The target is an Lrp/AsnC family transcriptional regulator from Haladaptatus.

Target sequence: MTMDSRDIEILKTVFELGDPSPRRIGEKIGIPKSTVHYRLSKLQEQGILRNDLYELNSEAAGFDITVITEVLAEYEPGYQRHVGKELSEIEGVSEVHFMMGDTDFIVEAHLPNSDHIQRLINEYEVIDGVERTSSKFVISTIKDEPNAMRNYDLGTLNEILG

Starting minibinder: MSMKQLREILKVLKEGGVVKSLSIEREKQSSGSWKAVLILESIDKGEIHPLKLPLNQHNLNEKLDIVKKKVWKLYMKYIRENN

Structure prediction before any mutation:
Amino acid sequence: MTMDSRDIEILKTVFELGDPSPRRIGEKIGIPKSTVHYRLSKLQEQGILRNDLYELNSEAAGFDITVITEVLAEYEPGYQRHVGKELSEIEGVSEVHFMMGDTDFIVEAHLPNSDHIQRLINEYEVIDGVERTSSKFVISTIKDEPNAMRNYDLGTLNEILG
Amino acid sequence: MSMKQLREILKVLKEGGVVKSLSIEREKQSSGSWKAVLILESIDKGEIHPLKLPLNQHNLNEKLDIVKKKVWKLYMKYIRENN
Repeated sequence: MTMDSRDIEILKTVFELGDPSPRRIGEKIGIPKSTVHYRLSKLQEQGILRNDLYELNSEAAGFDITVITEVLAEYEPGYQRHVGKELSEIEGVSEVHFMMGDTDFIVEAHLPNSDHIQRLINEYEVIDGVERTSSKFVISTIKDEPNAMRNYDLGTLNEILG
Repeated sequence: MSMKQLREILKVLKEGGVVKSLSIEREKQSSGSWKAVLILESIDKGEIHPLKLPLNQHNLNEKLDIVKKKVWKLYMKYIRENN
């Protein structure tokens, strides 16, 4: 565990306030802005915190067709790594998960129109090692929050600071 | 009908027990070719009724238009019966 409870508190404050200055963060949690700046810089150096100032609402921006695909691949050494890489490079794909279970990959895509659904489906056909796909249209996305720290209370985050 | 309108209607029909699913199934055949199908599953009197439309690399929009027409008919019937 490379973060302590002070780092967790700083990050939780950043995510609550959006894009706040180190001064605003320091005022909110009661520490000097220079300490906030130093700790944020350390988290960036460690690759824990990315310098992404804005998050796109994909649906509001017009990428409102969500398709989830289960992919079955040939059981050959090396094919699964190849298939996963190729899936991750398809335009519109936002997530690819290599699975333990009766499916090999789960792919999520956010697409702007039905022409792009057609392109996505055609892309699966050209990947060597893909045997079958099953694509389902998402009716609505109930929750979409990839920042794990936004999905836990501060108390819980302090417990897992390990 | 846009894909957004289709999705909104499908939500009503799924919550109402009229539609089960909309999916695309693709399978590589032993010949090396692909069999691909767009599938709408509707529910009538507790039984699942699939509409299966063959797909190729160019015809998804054509097949989606067929689905949209079927979905619209199911929707109008559902709304009339649940007024």

All structures and outcomes here come from a prediction model rather than measurement, and real binding may differ.

Round 1. Note on Q57S: predicted binding stays about level. The binder's loop residue Gln57 leans against target Asn122 and hydrogen-bonds to target Glu125. Ser57 keeps only the backbone hydrogen bond to Asn122, so the longer side chain appears dispensable.

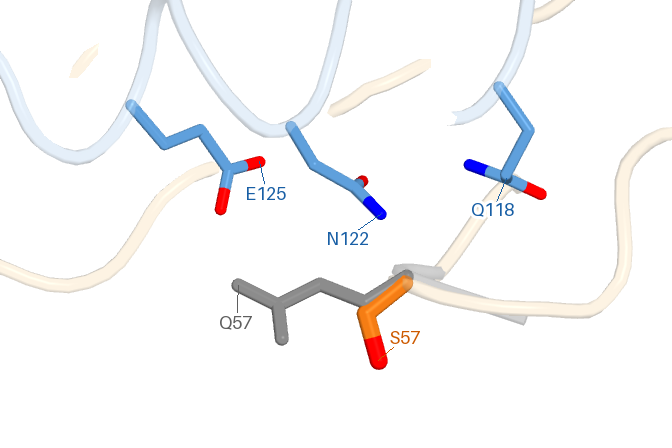
Q57S beside target Gln118, Asn122 and Glu125, with the old side chain gray, the new one orange and target residues blue. Throughout, dashed lines are the polar contacts of just the one model drawn; the discussion ignores those that don't recur across predictions.

Round 2. The L10V+N59D variant is built from the parent sequence and is predicted to be a far weaker binder. Binder Leu10, in the first helix, only grazes target Ile139, while binder Asn59 makes a backbone hydrogen bond from the loop to target Gln118. The variant has no reliable placement on the target, and either substitution could be responsible.

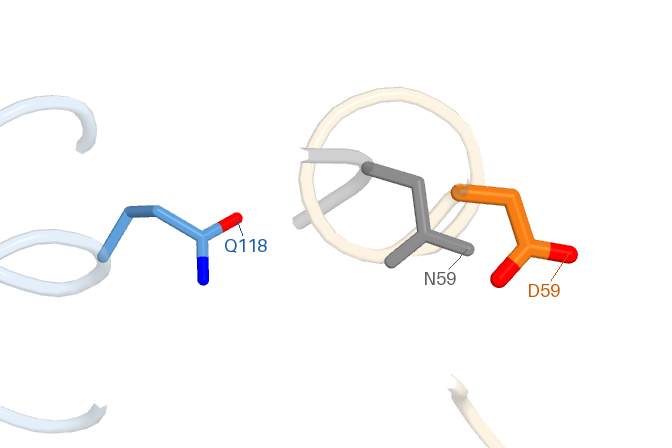
N59D near target Gln118, with the variant overlaid on the parent's pose.

Round 3. In the L10E variant, modelled recognition of the target is far poorer than in the parent sequence. Again no dependable pose emerges. Binder Leu10 has so little target contact that its role may be to support the binder's own fold, which a charged glutamate could disturb.

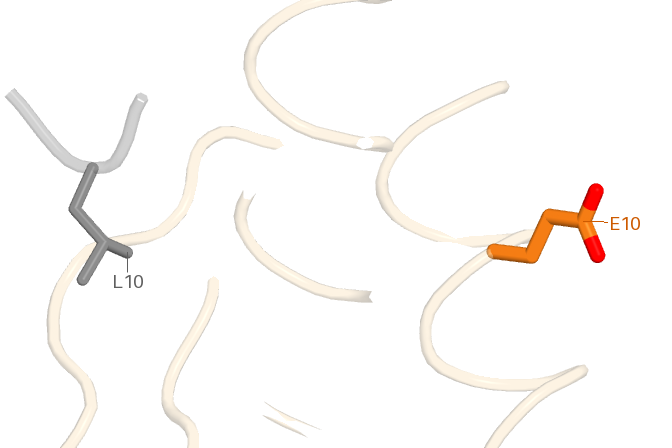
L10E overlaid on the parent's pose, with no target residue near enough to draw.

Round 4. With E27D, the binder is expected to bind much less strongly. Glu27, on the binder's first strand, rests against target Arg132 and forms a salt bridge with it. Aspartate keeps the charge, yet the complex cannot be placed with confidence. Its poor fit to β-strands is one possible cause.

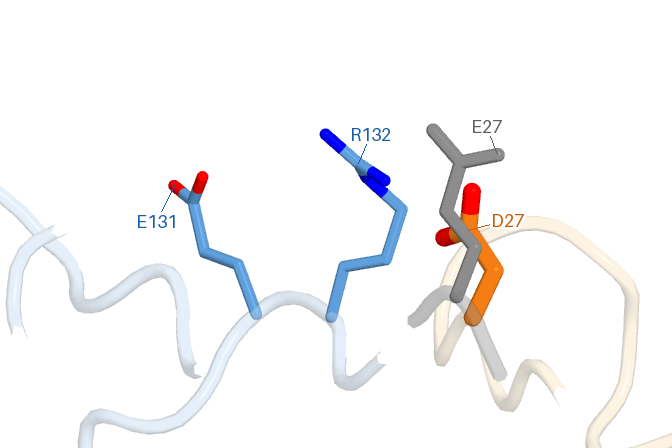
E27D with target Glu131 and Arg132.

Round 5. Note on I24L+L60Y: predicted binding falls sharply. On the binder's first strand, Leu24 retains isoleucine's contacts with target Ile121 and Phe137 and its backbone pairing with target Ser135. In the second helix, Tyr60 keeps leucine's contacts with target Ile117 and Gln118 and spreads to Ser114 and Ile121. Binder Asn59 loses its bond to Gln118. Crowding is plausible, but the two substitutions cannot be separated.

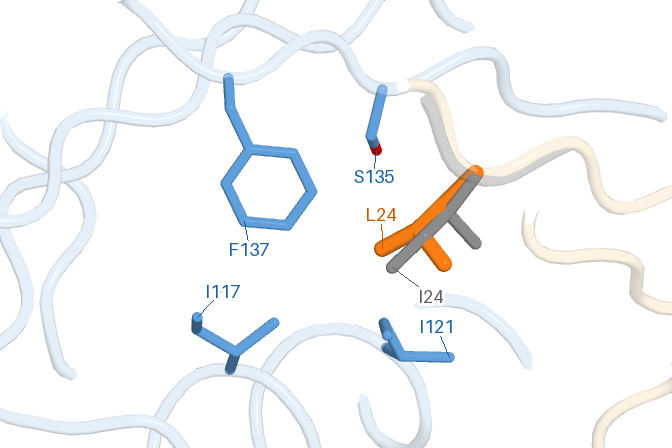
I24L among target Ile117, Ile121, Ser135 and Phe137.

Round 6. Built from the parent sequence, E25F+L64F is computed to be much the weaker binder. Binder Glu25 hydrogen-bonds to target Ser134 and forms a salt bridge with target Lys136. Phe25 can do neither and lies against target Arg132 instead. Binder Leu64 brushes target Ser114, whereas Phe64 finds no lasting contact. The pose shifts, and binder Met3 and Arg7 lose contacts around target Asp64 and Ile65. The missing polar bonds and the added helix bulk may both contribute.

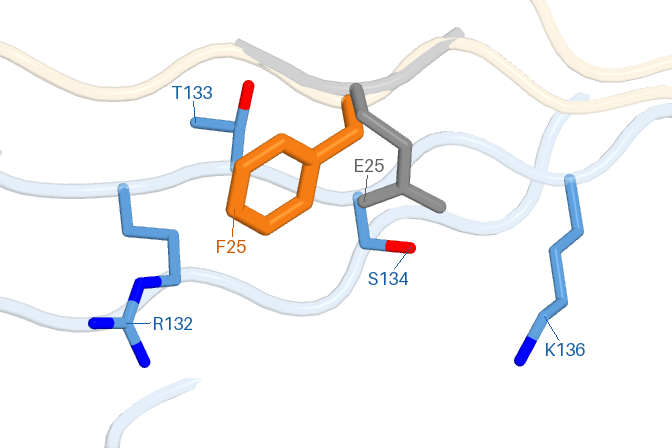
E25F with target Arg132, Thr133, Ser134 and Lys136.

Round 7. In the E27K variant, predicted recognition roughly equals that of the parent sequence. Binder Lys27 gives up the salt bridge and only skims target Glu131 and Arg132. Since charge reversal is tolerated, a lost bridge is unlikely to explain the aspartate result.

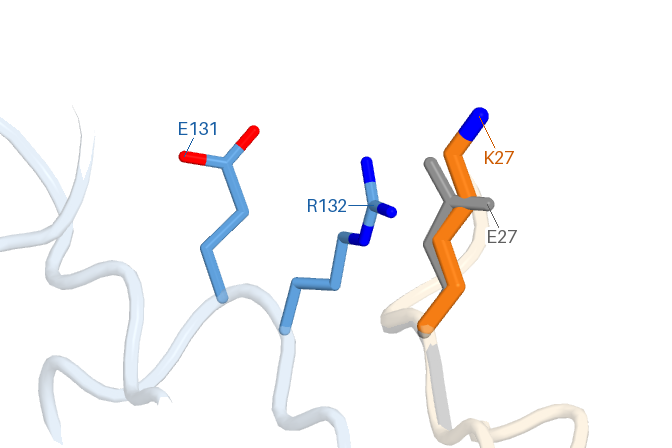
E27K with target Glu131 and Arg132.

Round 8. With V12P+A36S, the binder is expected to bind more strongly, and this becomes the parent sequence. Neither valine nor proline at binder position 12, in the first helix, has steady target contact. On the second strand, Ser36 lightly touches target Glu125, which alanine does not. These contacts hardly explain the gain, and neither substitution can be credited alone.

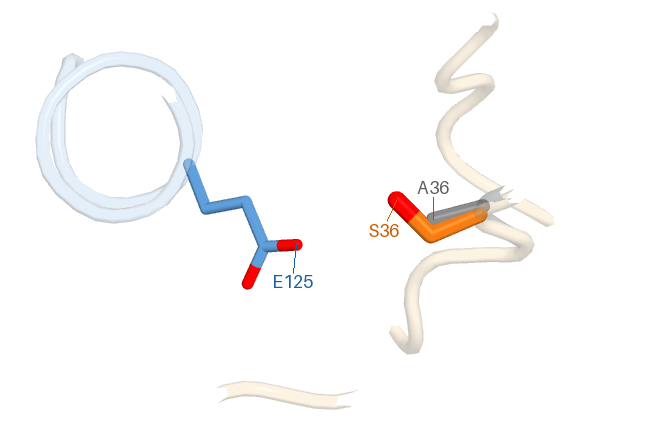
A36S beside target Glu125.

Round 9. Note on K4R: computed binding is essentially unchanged. In the binder's first helix, Arg4 turns lysine's glancing contact with target Asp64 into a salt bridge. Binder Arg7 already pairs with that aspartate, which may make the addition redundant.

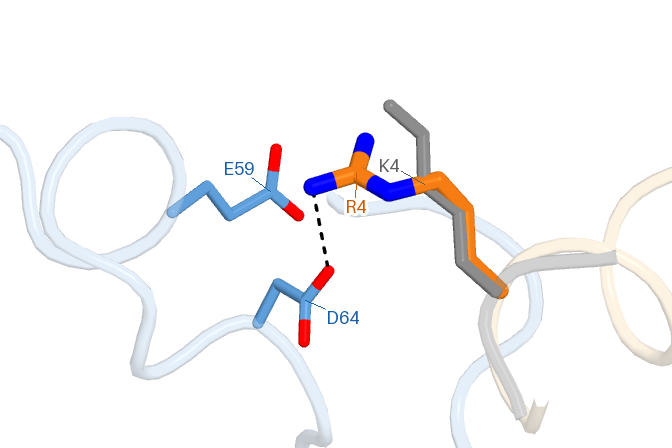
K4R with target Glu59 and Asp64.

Round 10. The R26S variant, made from the parent sequence, is predicted to be the stronger binder and is carried forward. Arg26, on the binder's first strand, lies against target Ile121 and forms a salt bridge with target Glu125. Ser26 keeps only the backbone pairing with target Thr133. Binder Gln57 also releases Glu125, but binder Ser36 now hydrogen-bonds to that residue and binder Trp34 to its backbone. The smaller side chain may let the second strand settle against the target helix.

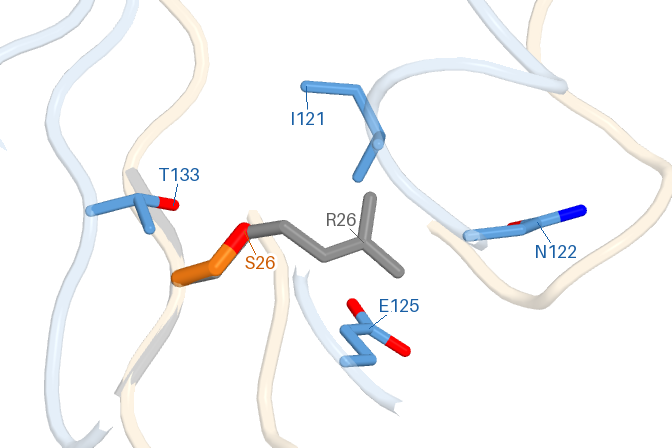
R26S among target Ile121, Asn122, Glu125 and Thr133.

Round 11. In the I24S variant, modelled recognition is about that of the parent sequence. Binder Ser24 loses the hydrophobic contacts with target Ile121 and Phe137 but still pairs with the backbone of target Ser135. New hydrogen bonds may compensate, from binder Leu22 to the Phe137 backbone and from binder Ser26 to target Glu125.

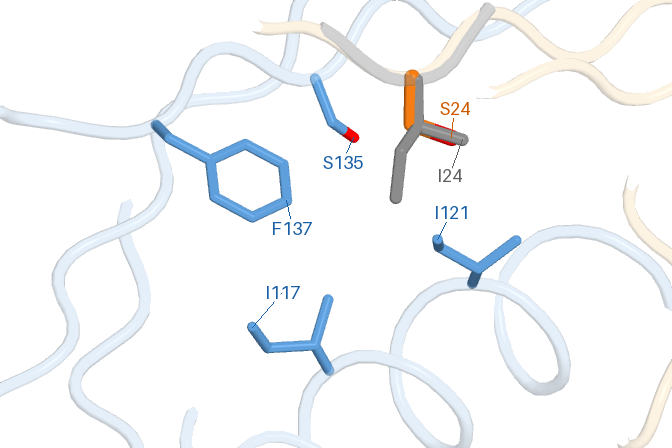
I24S among target Ile117, Ile121, Ser135 and Phe137.

Round 12. With N56D, the binder is expected to bind about as strongly. This binder loop position reaches target Gln118 through its backbone both before and after, which probably explains why the new charge matters little.

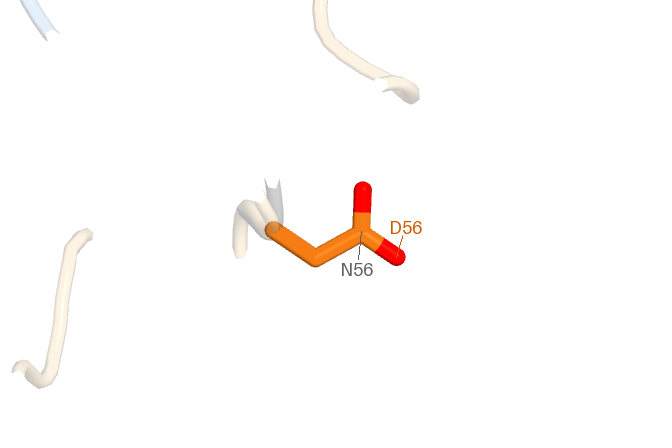
N56D, with no target residue close enough to show.

Round 13. Note on K14W+L60R: predicted binding drops steeply. Binder Trp14 rests on target Ile139, as lysine does. Binder Arg60 hydrogen-bonds to target Gln118 and Asn122 but abandons leucine's contact with target Ile117. Binder Asn56 and Gln57 lose their backbone bonds to the target, and binder Arg7 trades target Asp64 for Glu59. A long, charged residue may disrupt this hydrophobic spot, though Trp14 could share the blame.

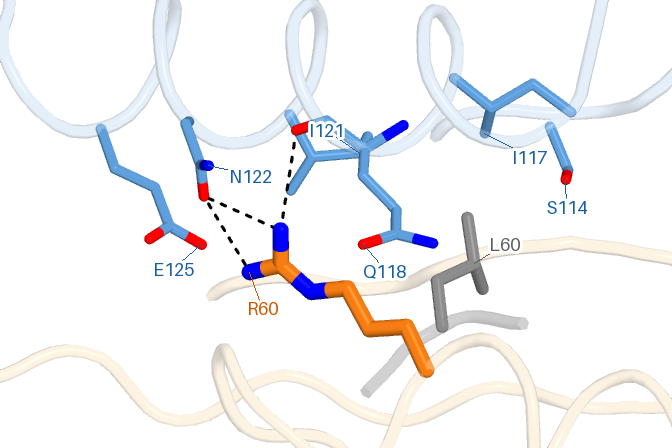
L60R with target Ser114, Ile117, Gln118, Ile121, Asn122 and Glu125.

Round 14. Derived from the parent sequence, K28T+L60H is modelled as the weaker binder. Thr28, on the binder's first strand, preserves lysine's contacts with target Glu131 and adds a hydrogen bond to its backbone. Binder His60 leaves target Ile117 for Ile121, and binder Asn56 and Asn59 let go of target Gln118, although binder Gln57 picks it up. Position 60 again looks suspect, but it is not tested alone.

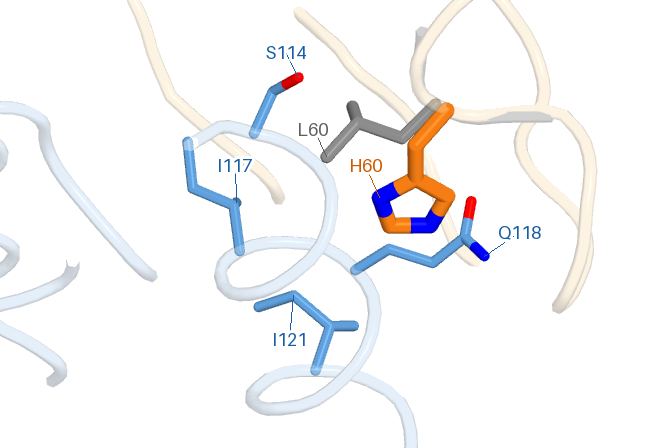
L60H with target Ser114, Ile117, Gln118 and Ile121.

Round 15. In the N61S variant, predicted recognition is on a par with the parent sequence. Asn61, in the binder's second helix, hydrogen-bonds to target Ser114 and Asp115. The shorter serine reaches only Ser114, which appears sufficient.

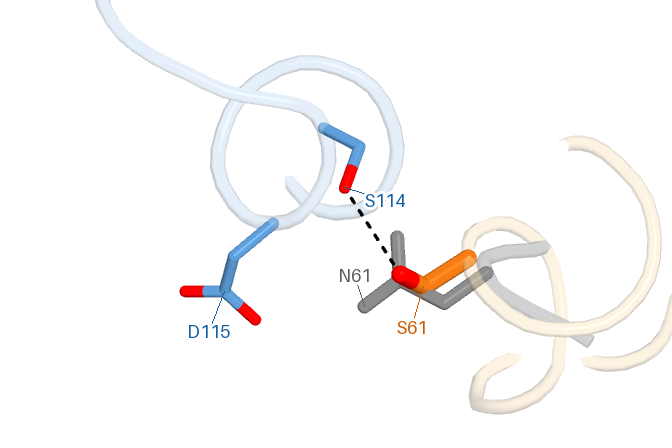
N61S with target Ser114 and Asp115.

Round 16. With E25I+S26R, the binder is expected to bind less strongly. Binder Ile25 still touches target Ser134 but loses the hydrogen bond to it and the salt bridge to target Lys136. Binder Arg26 regains its bridge to target Glu125, while binder Trp34 loses its bond to that residue's backbone. Undoing round 10 could account for the decline by itself, leaving the cost of Ile25 uncertain.

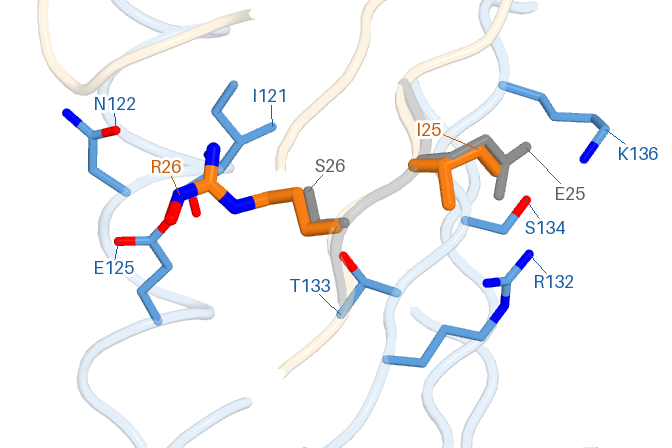
S26R and E25I with target Ile121, Asn122, Glu125, Arg132, Thr133, Ser134 and Lys136.

Round 17. Note on L22W+E27I: computed binding holds about steady. On the binder's first strand, Trp22 takes over leucine's contact with target Phe137, and Ile27 lies along target Arg132 without a salt bridge. Isoleucine suits β-strands, consistent with position 27 depending more on strand geometry than on charge.

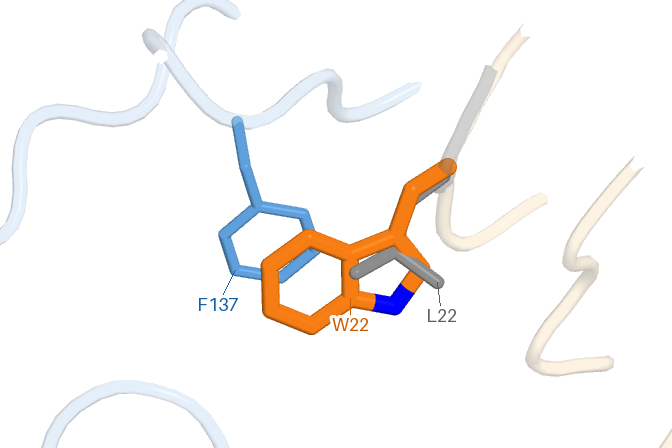
L22W beside target Phe137.

Round 18. The W34F variant, built from the parent sequence, is predicted to be neither clearly stronger nor weaker. Phe34, on the binder's second strand, still covers target Glu125 and Val130. It lacks tryptophan's contact with target Glu131 and, having no ring NH, the hydrogen bond to the Glu125 backbone. The smaller aromatic ring seems adequate.

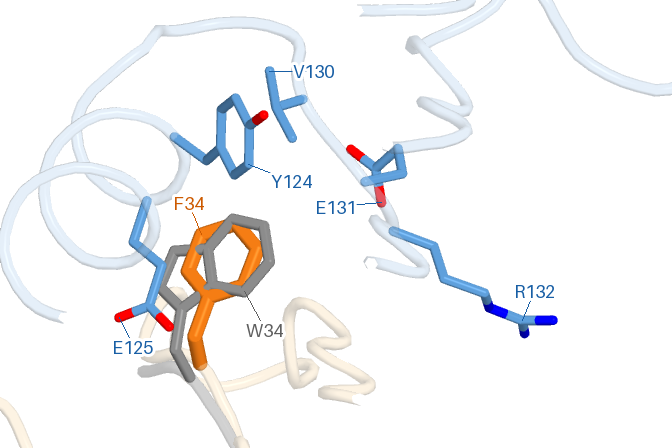
W34F with target Tyr124, Glu125, Val130, Glu131 and Arg132.

The best design is the round 10 sequence, carrying V12P+R26S+A36S, and it is predicted to bind far better than the starting minibinder.

Final sequence: MSMKQLREILKPLKEGGVVKSLSIESEKQSSGSWKSVLILESIDKGEIHPLKLPLNQHNLNEKLDIVKKKVWKLYMKYIRENN

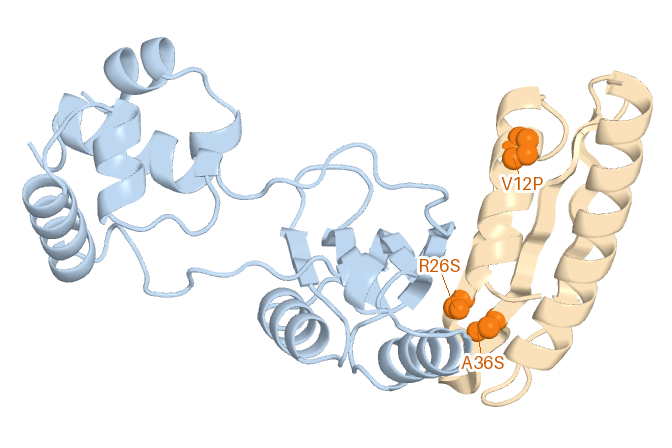
The final complex, with the target pale blue, the binder pale orange and side chains that differ from the start as orange spheres.

The predictions favor a binder strand that pairs, through the backbones of positions 24, 26 and 28, with target Ser135, Thr133 and Glu131. Near target Glu125 they prefer serine to arginine at binder position 26, alongside Ser36 and an aromatic residue at 34. On either side, the best design keeps binder Arg7 at target Asp64 and Ile139, binder Leu22 against target Phe137, and binder Leu60 against target Ile117 and Gln118, with the preceding loop bonding through its backbone. Binder Glu25, facing target Ser134 and Lys136, is worth retaining. Binder positions 4, 24, 27, 56, 57 and 61 each tolerate some change, and the salt bridge to target Arg132 appears optional.

The predictions argue against glutamate at binder position 10 and aspartate at 27. They also suggest avoiding bulky or polar replacements for binder Leu60 and hydrophobic replacements for binder Glu25, although those appear only in paired substitutions.